# An antibody Fv against a RelE/ParE family toxin

The target was a RelE/ParE family toxin from a type II toxin-antitoxin system of Rhizobium rosettiformans, and the sequence used may represent one domain of the protein.

Target sequence: MTRPLIIHPDAAGELNDLYDYIAEHSGPDRAWGYVSAIKSFLVDLCAYPERGSLRSSAVDGLRIIGFRRRLSIAFVARDGDVLVLGFFYAGRSIDAALLAQRVNLTEGR

Starting Fv, with heavy (HC) and light (LC) variable domains: VH: EVQLQESGPSLVKPSQTLSLTCSVTGDSSDVDAWNWIRKFPGNKLEYMGYIGLRGITKYNPSLESRISITRDTSKNQYYLQLNSVTTEDTATYFCARDDLDDSQEYWGQGTTLTVSS VL: QAVVTQESALTTSPGETVTLTCRSSTGVTISDHEVNWVQEKPDHLFTGLIGGTTDRAPGVPARFSGSLIGDKAALTITGAQTEDEAIYFCALAVDRLDVFGGGTKLTVL

Folding the sequences together gives this model.
Amino acid sequence: MTRPLIIHPDAAGELNDLYDYIAEHSGPDRAWGYVSAIKSFLVDLCAYPERGSLRSSAVDGLRIIGFRRRLSIAFVARDGDVLVLGFFYAGRSIDAALLAQRVNLTEGR
Amino acid sequence: EVQLQESGPSLVKPSQTLSLTCSVTGDSSDVDAWNWIRKFPGNKLEYMGYIGLRGITKYNPSLESRISITRDTSKNQYYLQLNSVTTEDTATYFCARDDLDDSQEYWGQGTTLTVSS
Amino acid sequence: QAVVTQESALTTSPGETVTLTCRSSTGVTISDHEVNWVQEKPDHLFTGLIGGTTDRAPGVPARFSGSLIGDKAALTITGAQTEDEAIYFCALAVDRLDVFGGGTKLTVL
């Protein structure tokens, strides 16, 4: 059974910002295609969530996986789901402190 | 159709700055990044870095102290600067454009640079 | 720093299937990164073949395919043709920068 995908609200905001940026420069059809491809990739990731590079950080189980050449996706594979914590496009540094805050805010009570 | 053409000097002296231009023709609406790659004598390729959306750059760490990639979007031109060159910088230099669809990559014809005293 | 290794040379015949491989020799698991394949023909004519490890670029003949085989990325040419004689490079995207392999010279006799 495939684990459900959960996208942190701030990560969803980052994806929307990427859509807006690409739409401004390349048009909405290209932006939609790119974001749709990311969503399809994330669905596949939920079936095989032990991909990506495991990182030593304040976030236990943090993994980073590349989508195409310029996007890094930060996520954790939990017992009940796959939680996407952030999207880091085109040279933006992966911020472990930011990701730790996001894990704390979305963890189930 | 997207076409890329590199231009610049064919010969520079050691310690000088290399400056190359990539001129792009055709529709640029699909662009993800503009890359610079060089091919050394002996057929070794080295990825130098890119300039991407919003003008964000990333460089090969081995070159980071000497390299600068910039752009002039009004001219559809992309530039490579490499400071303090040595004979080890002798290579053929290519620009390459990545489209938002990762399966599309366009290469220029390359321009050969010799660094010689 | 990742080192990407390819066969230095391979020989095949028209109509045969040949597989070129690409692997990392240091701490980077190739299946966790995107691999691109480019073809170089004489006079520095570079053509992108495969992006995202498996995605054939538009206009590239269907006989070219990209895959993962064990701990390696692979470019397979099913039914090689004489015009496929070229040098083939793989590029591994590590931290959003490409690391090229040494290239495989394919001879079709």

The site comprised a helical face (including L18, Y21, I22, R30 and Y34), an arginine-rich stretch (R68 to R70) and a strand running into a loop (F88 to R92). Binder residues are prefixed HC or LC and numbered sequentially along each chain, and unprefixed residues belong to the target. All structures, and all effects on binding, were computed rather than measured.

Each design was built on, and compared with, the best one so far, termed the reference. Mutations were discarded unless stated otherwise.

## LC CDR1 and HC CDR3

The variant combining HC D32N, HC L100M, LC D32Y and LC H33F was predicted to leave the Fv about as able to bind the target as the starting design. LC Y32 reached E50, R51 and G52, where the aspartate had made no steady contact, and HC M100 added Y34 to its contact with I22. HC N32 traded a hydrogen bond to Y89 for one to the R68 backbone. The pose shifted and HC D98 lost its salt bridge to R69, so gains and losses may have cancelled.

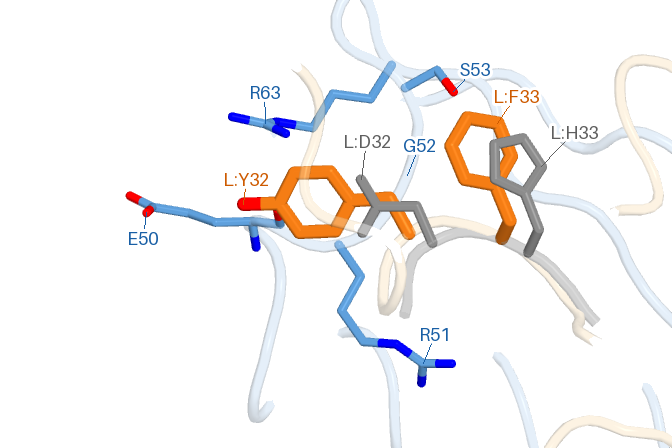
LC D32Y and LC H33F near target E50, R51, G52, S53 and R63, with old side chains in gray, new ones in orange and target residues in blue. Only one of the repeated predictions is pictured each time, with dashes for its possible hydrogen bonds; the description keeps to bonds found in a majority of the models.

Were HC G55D, HC L100Y, LC D32E and LC R96L adopted, the target was expected to be held about equally tightly. HC Y100 kept the leucine's contacts, lay against Y34 and hydrogen-bonded to S26. LC L96 met R70, which the arginine had only grazed, LC E32 reached G52, and HC D55 stayed out of contact. In the shifted pose, however, HC D30 lost its salt bridge to R30 and HC D32 its bond to Y89.

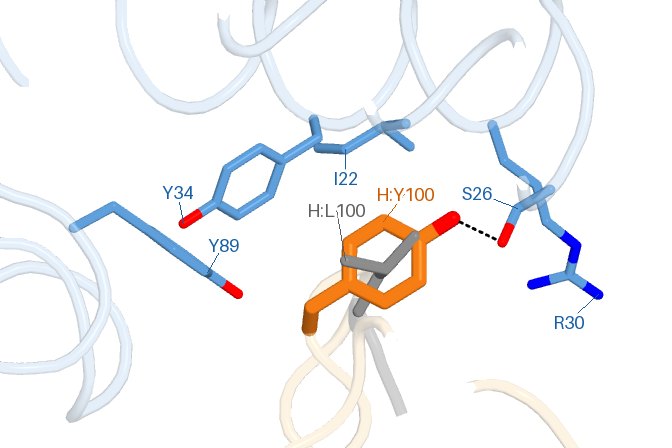
HC L100Y with target I22, S26, R30, Y34 and Y89.

As a result of HC D99T, predicted affinity rose sharply, and this design became the reference. The aspartate had made no steady contact and the threonine only brushed R30, so direct contacts did not explain the gain. The pose shifted, bringing HC Y50 to A90, HC K58 to G91 and LC D32 to the G52 backbone. LC R96 now lay between R70 and the F88 to R92 segment. Threonine may have favored a loop conformation that seated the whole Fv better.

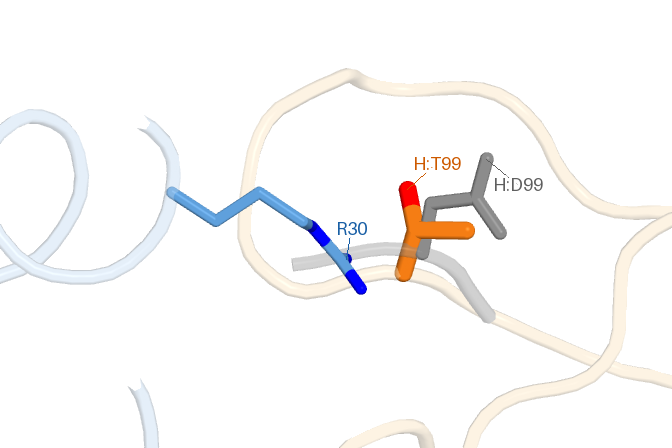
HC D99T beside target R30.

## Around R69, R70 and the neighboring strands

The HC V31A, HC L53F, LC V28I and LC R96Q variant was computed to be less able to bind. HC V31 had rested against Y21, I22 and S26, which alanine scarcely reached, and HC F53 exchanged I22 for A90. LC Q96 kept R70 and a bond to the F88 backbone but lost the arginine's contacts with L71, S72, A90 and R92. LC position 28 remained outside the interface. Poorer fit on both surfaces plausibly contributed.

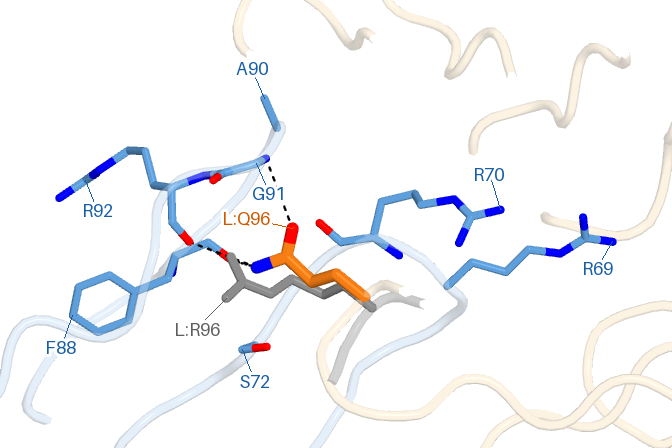
LC R96Q with target R69, R70, S72, F88 and A90 to R92.

With HC V31Y, HC D32I, HC E105R and LC R96L, the target was expected to be held far more weakly. HC Y31 left the valine's helical patch, and salt bridges from HC D32 to R30 and HC E105 to R69 disappeared. LC L96 retained only R70, since leucine has no side-chain hydrogen-bond donors to offer the nearby backbone. The same mutation had been tolerated in an earlier combination, before the arginine was engaged there.

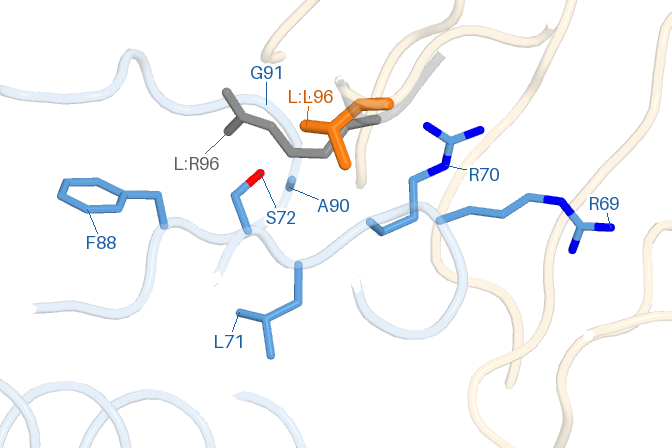
LC R96L with target R69 to S72, F88, A90 and G91.

From HC E105R alone, predicted affinity was neither appreciably gained nor lost. The salt bridge to R69 gave way to a positive charge near R69 and R70, but the long side chain still lay against R69. HC D101 also gained a backbone hydrogen bond to R68. This reversal was therefore insufficient by itself to account for the preceding loss.

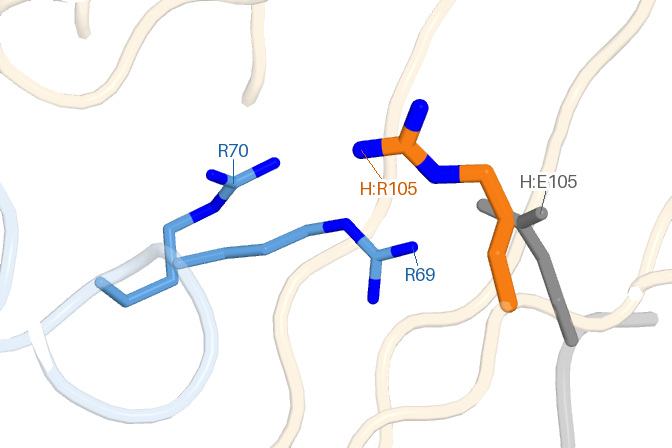
HC E105R beside target R69 and R70.

The HC E105A variant was predicted to leave the Fv less able to bind. Alanine made no steady contact in place of the salt bridge, and LC N36 lost its hydrogen bond to R69. Since arginine had been tolerated, a side chain long enough to reach R69 appeared to matter more than its charge.

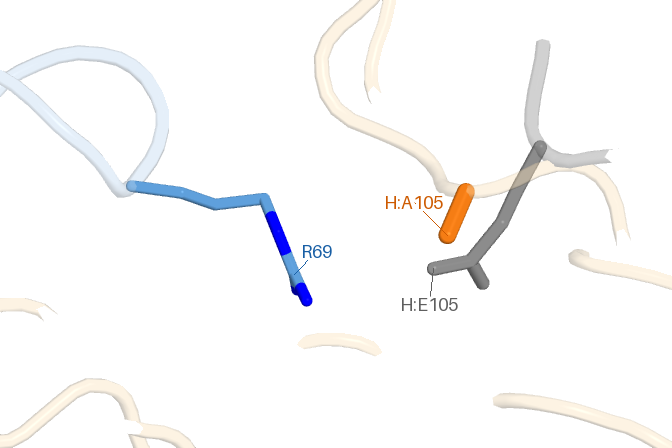
HC E105A beside target R69.

Had HC R54A, HC E105D, LC A93V and LC R96E been adopted, the modelled hold on the target would have been much weaker. HC A54 kept a backbone bond to Y21 but no longer lay against it. The shorter HC D105 did not reach R69, and LC V93 hardly met it. LC E96 lost the arginine's hydrogen-bond network, as might be expected of an acid facing backbone carbonyls. No single mutation could be assigned the loss.

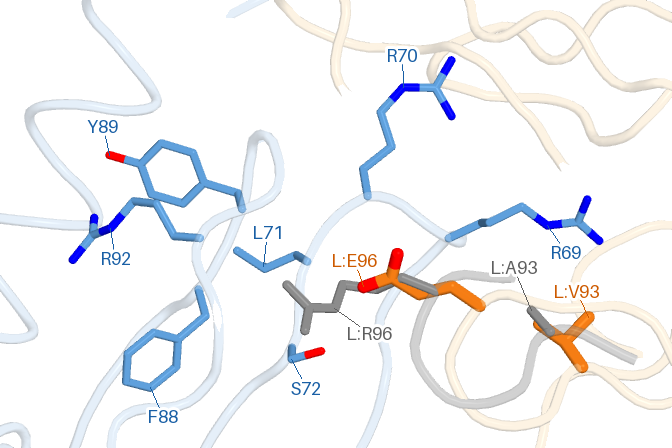
LC R96E and LC A93V with target R69 to S72, F88, Y89 and R92.

## The helical face and the flanking loops

As a result of HC V31F, HC I56Q, HC D98S and LC D32I, predicted affinity fell steeply. The complex could not be placed reliably, leaving the new contacts unknown. In the reference, HC V31 had met the helical face, HC I56 had covered A90 and G91, and LC D32 had bonded to the G52 backbone. HC D98 had formed salt bridges with R69 and R70, which serine could not replace.

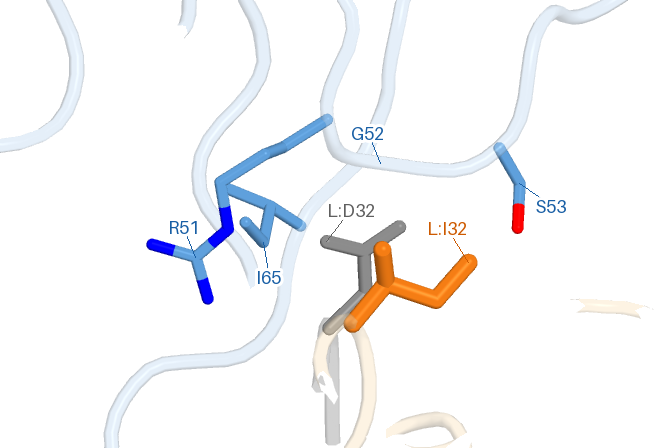
LC D32I, laid onto the reference pose, with target R51, G52, S53 and I65.

The HC D32M, HC I56V, HC T57Y and LC D98I variant was computed to bind about as well as the reference, but in a different pose. HC M32 exchanged the R30 salt bridge for contact with Y21, I22 and H25, and HC V56 moved from A90 and G91 to E24 and H25. HC Y57 made no steady contact, and LC I98 gave up salt bridges to R69 and R70. The rearrangement meant that this result said little about tolerance in the reference pose.

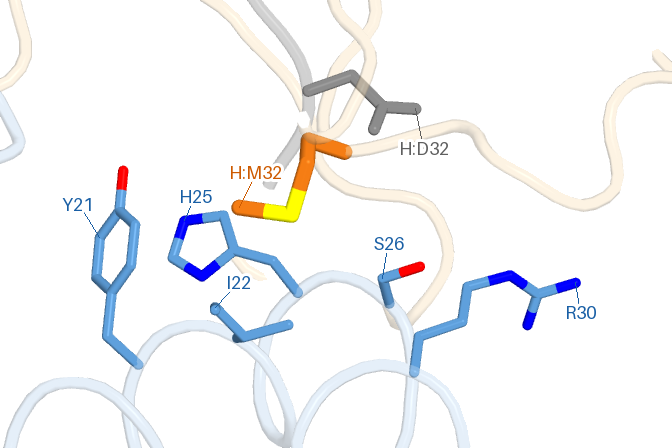
HC D32M with target Y21, I22, H25, S26 and R30.

With LC D95V, the target was expected to be held far more weakly. The aspartate had only skirted S72 and I94, and valine made no steady contact, so local interactions did not explain the size of the effect. The pose shifted, LC N36 and LC A93 lost R69, and LC D32 lost its bond to G52. The aspartate may have supported the loop's shape or complemented the basic surface at a distance.

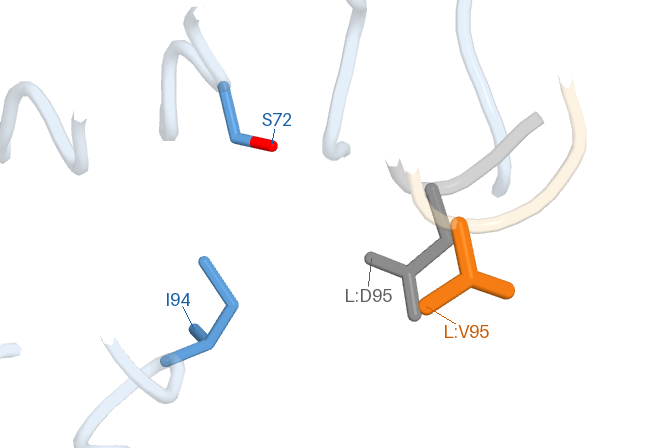
LC D95V near target S72 and I94.

## HC CDR2 and the light-chain contacts

Through HC L53M, predicted affinity was gained, and this design became the reference. Methionine preserved the leucine's contacts with L18, Y21, I22 and Y89, and a backbone hydrogen bond to Y89 appeared. Its flexible side chain may have settled more comfortably into this hydrophobic patch.

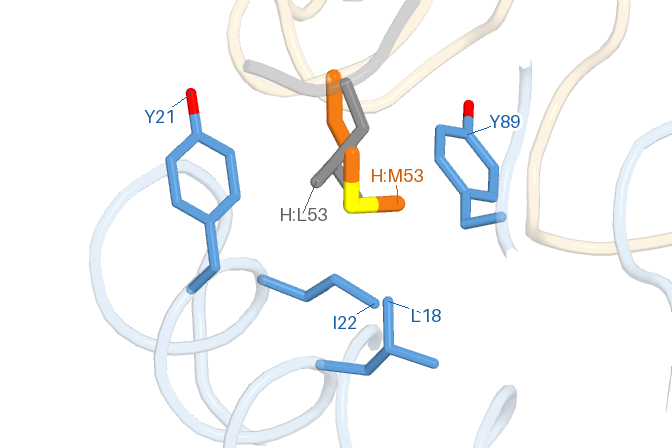
HC L53M with target L18, Y21, I22 and Y89.

The HC Y50F, LC N36I, LC R96K and LC D98N variant was predicted to be far less able to bind. HC F50 kept the tyrosine's contacts with R70 and A90, but LC I36 lost the hydrogen bond to R69 and LC N98 the salt bridge to R70. LC K96 still bonded to the F88, A90 and R92 backbone, though no longer to R70 or S72. These conservative-looking changes together thinned the polar network around the target's arginines, a likely cause of the loss.

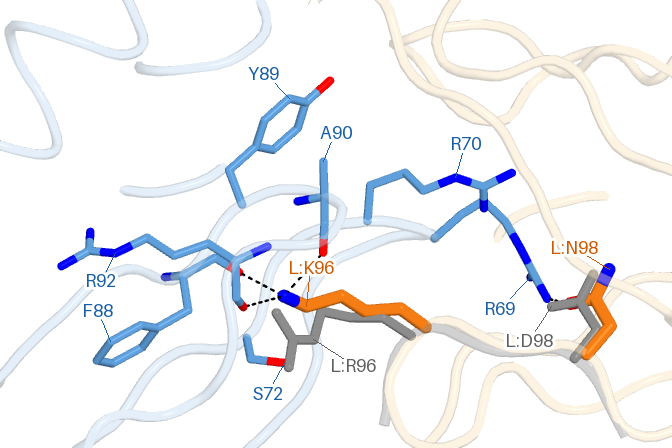
LC R96K and LC D98N with target R69, R70, S72, F88 to A90 and R92.

Were HC G52W, HC M53V, HC K58S and LC D32Y adopted, the modelled hold would be much weaker. HC W52 added contacts with Y21, Y89 and A90, but the short HC V53 retained only Y21 of the methionine's patch, and HC S58 lost A90 and G91. LC Y32 reached E50 at the expense of a salt bridge to R51 and a bond to G52. The added aromatic surface apparently did not compensate.

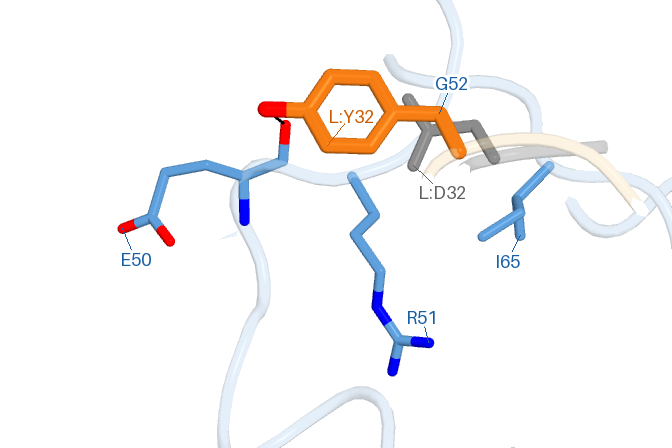
LC D32Y with target E50, R51, G52 and I65.

As a result of HC D30L, HC A33N, HC K58N and LC A93T, computed affinity increased, and all four were carried into the new reference. HC N58 kept the lysine's contacts with A90 and G91 and added a hydrogen bond to the A90 backbone, a suitable partner for a short amide. HC N33 settled against R70, LC T93 stayed on R69, and HC L30 gave up a bond to H25. Elsewhere, HC R54 bonded to Y89 and LC D95 paired with R55. The gain could not be credited to any one mutation.

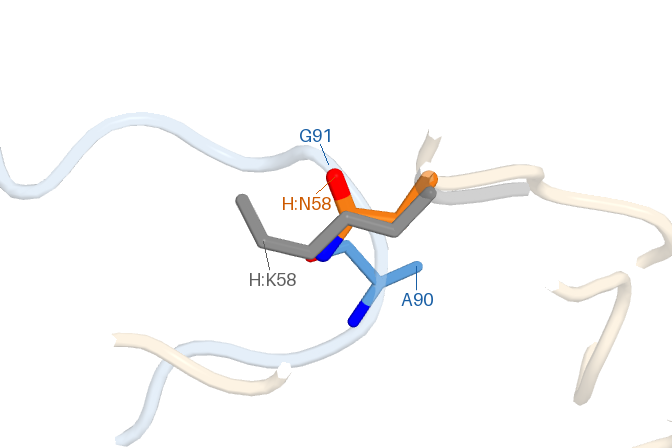
HC K58N beside target A90 and G91.

## HC CDR3 and the hydrophobic patch

The HC D102E variant was predicted to leave the Fv less able to bind. The aspartate had been at the edge of R68, and glutamate made no steady contact. Hydrogen bonds from HC T99 to R30 and from the HC Q104 backbone to R69 were lost, suggesting that the longer side chain disturbed the loop.

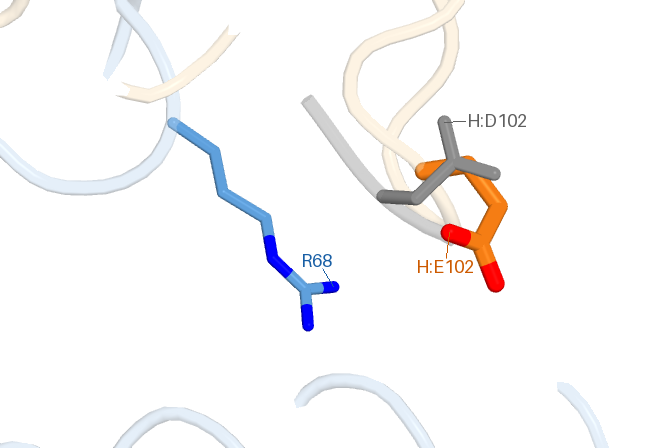
HC D102E near target R68.

With HC M53I, the target was expected to be held about equally tightly. Isoleucine kept L18 and Y21 and exchanged I22 for Y89. The methionine's backbone bond to Y89 was already absent from this reference, and either residue seemed to fill the patch adequately.

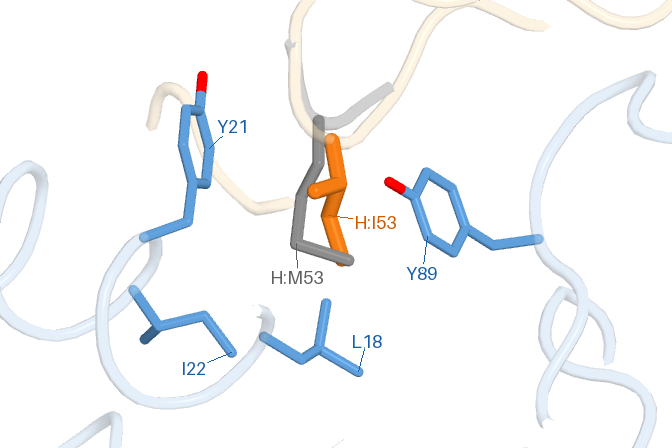
HC M53I with target L18, Y21, I22 and Y89.

As a result of HC L100K, HC Q104R, LC D32F and LC R96K, predicted affinity dropped sharply. HC K100 kept the leucine's contacts but brought a charge against I22 and Y34. HC R104 lost the backbone bond to R69, LC F32 exchanged S53 for R51, and LC K96 lost L71, S72 and Y89. Added positive charge near a basic surface may have compounded these losses.

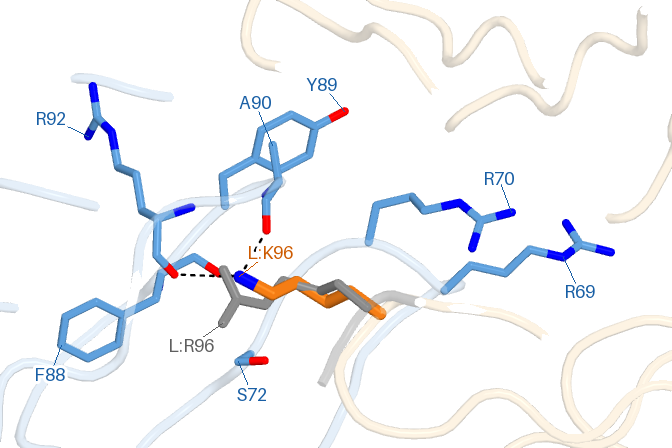
LC R96K with target R69, R70, S72, F88 to A90 and R92.

## The interface as a whole

The best design carried HC D30L, HC A33N, HC L53M, HC K58N, HC D99T and LC A93T. It was predicted to bind far better than the starting Fv, with a confidently modelled interface.

Final Fv: VH: EVQLQESGPSLVKPSQTLSLTCSVTGDSSLVDNWNWIRKFPGNKLEYMGYIGMRGITNYNPSLESRISITRDTSKNQYYLQLNSVTTEDTATYFCARDTLDDSQEYWGQGTTLTVSS VL: QAVVTQESALTTSPGETVTLTCRSSTGVTISDHEVNWVQEKPDHLFTGLIGGTTDRAPGVPARFSGSLIGDKAALTITGAQTEDEAIYFCALTVDRLDVFGGGTKLTVL

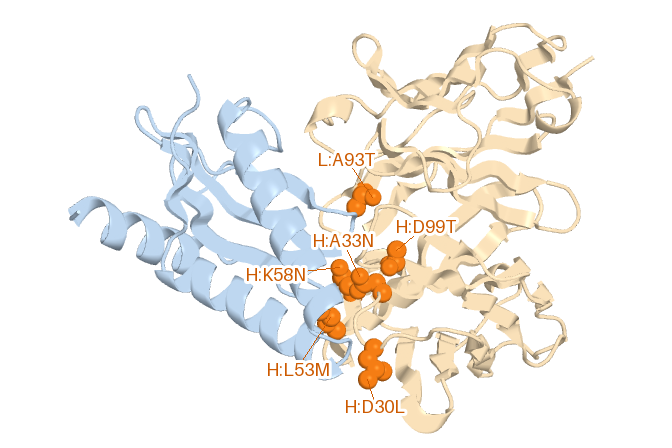
The final complex, with the target in pale blue, the binder in pale orange and side chains that differ from the start as orange spheres.

The predictions favored hydrophobic side chains against the helical face, namely valine at HC 31, methionine or isoleucine at HC 53 and leucine at HC 100. They favored polar partners for R69 and R70, supplied by HC D98, LC D98 and LC N36, together with a long side chain at HC 105. The backbone around A90 was served by hydrogen bonds from HC Y50, HC N58 and LC R96. Every design that replaced this arginine once it was engaged fared worse, although always alongside other mutations.

Single mutations supported threonine at HC 99 and aspartate at LC 95 and HC 102, even though each made little direct contact when tested. The predictions argued against valine at LC 95, glutamate at HC 102 and alanine at HC 105, and, less directly, against stripping polar partners from R69 and R70 or adding several positive charges near them.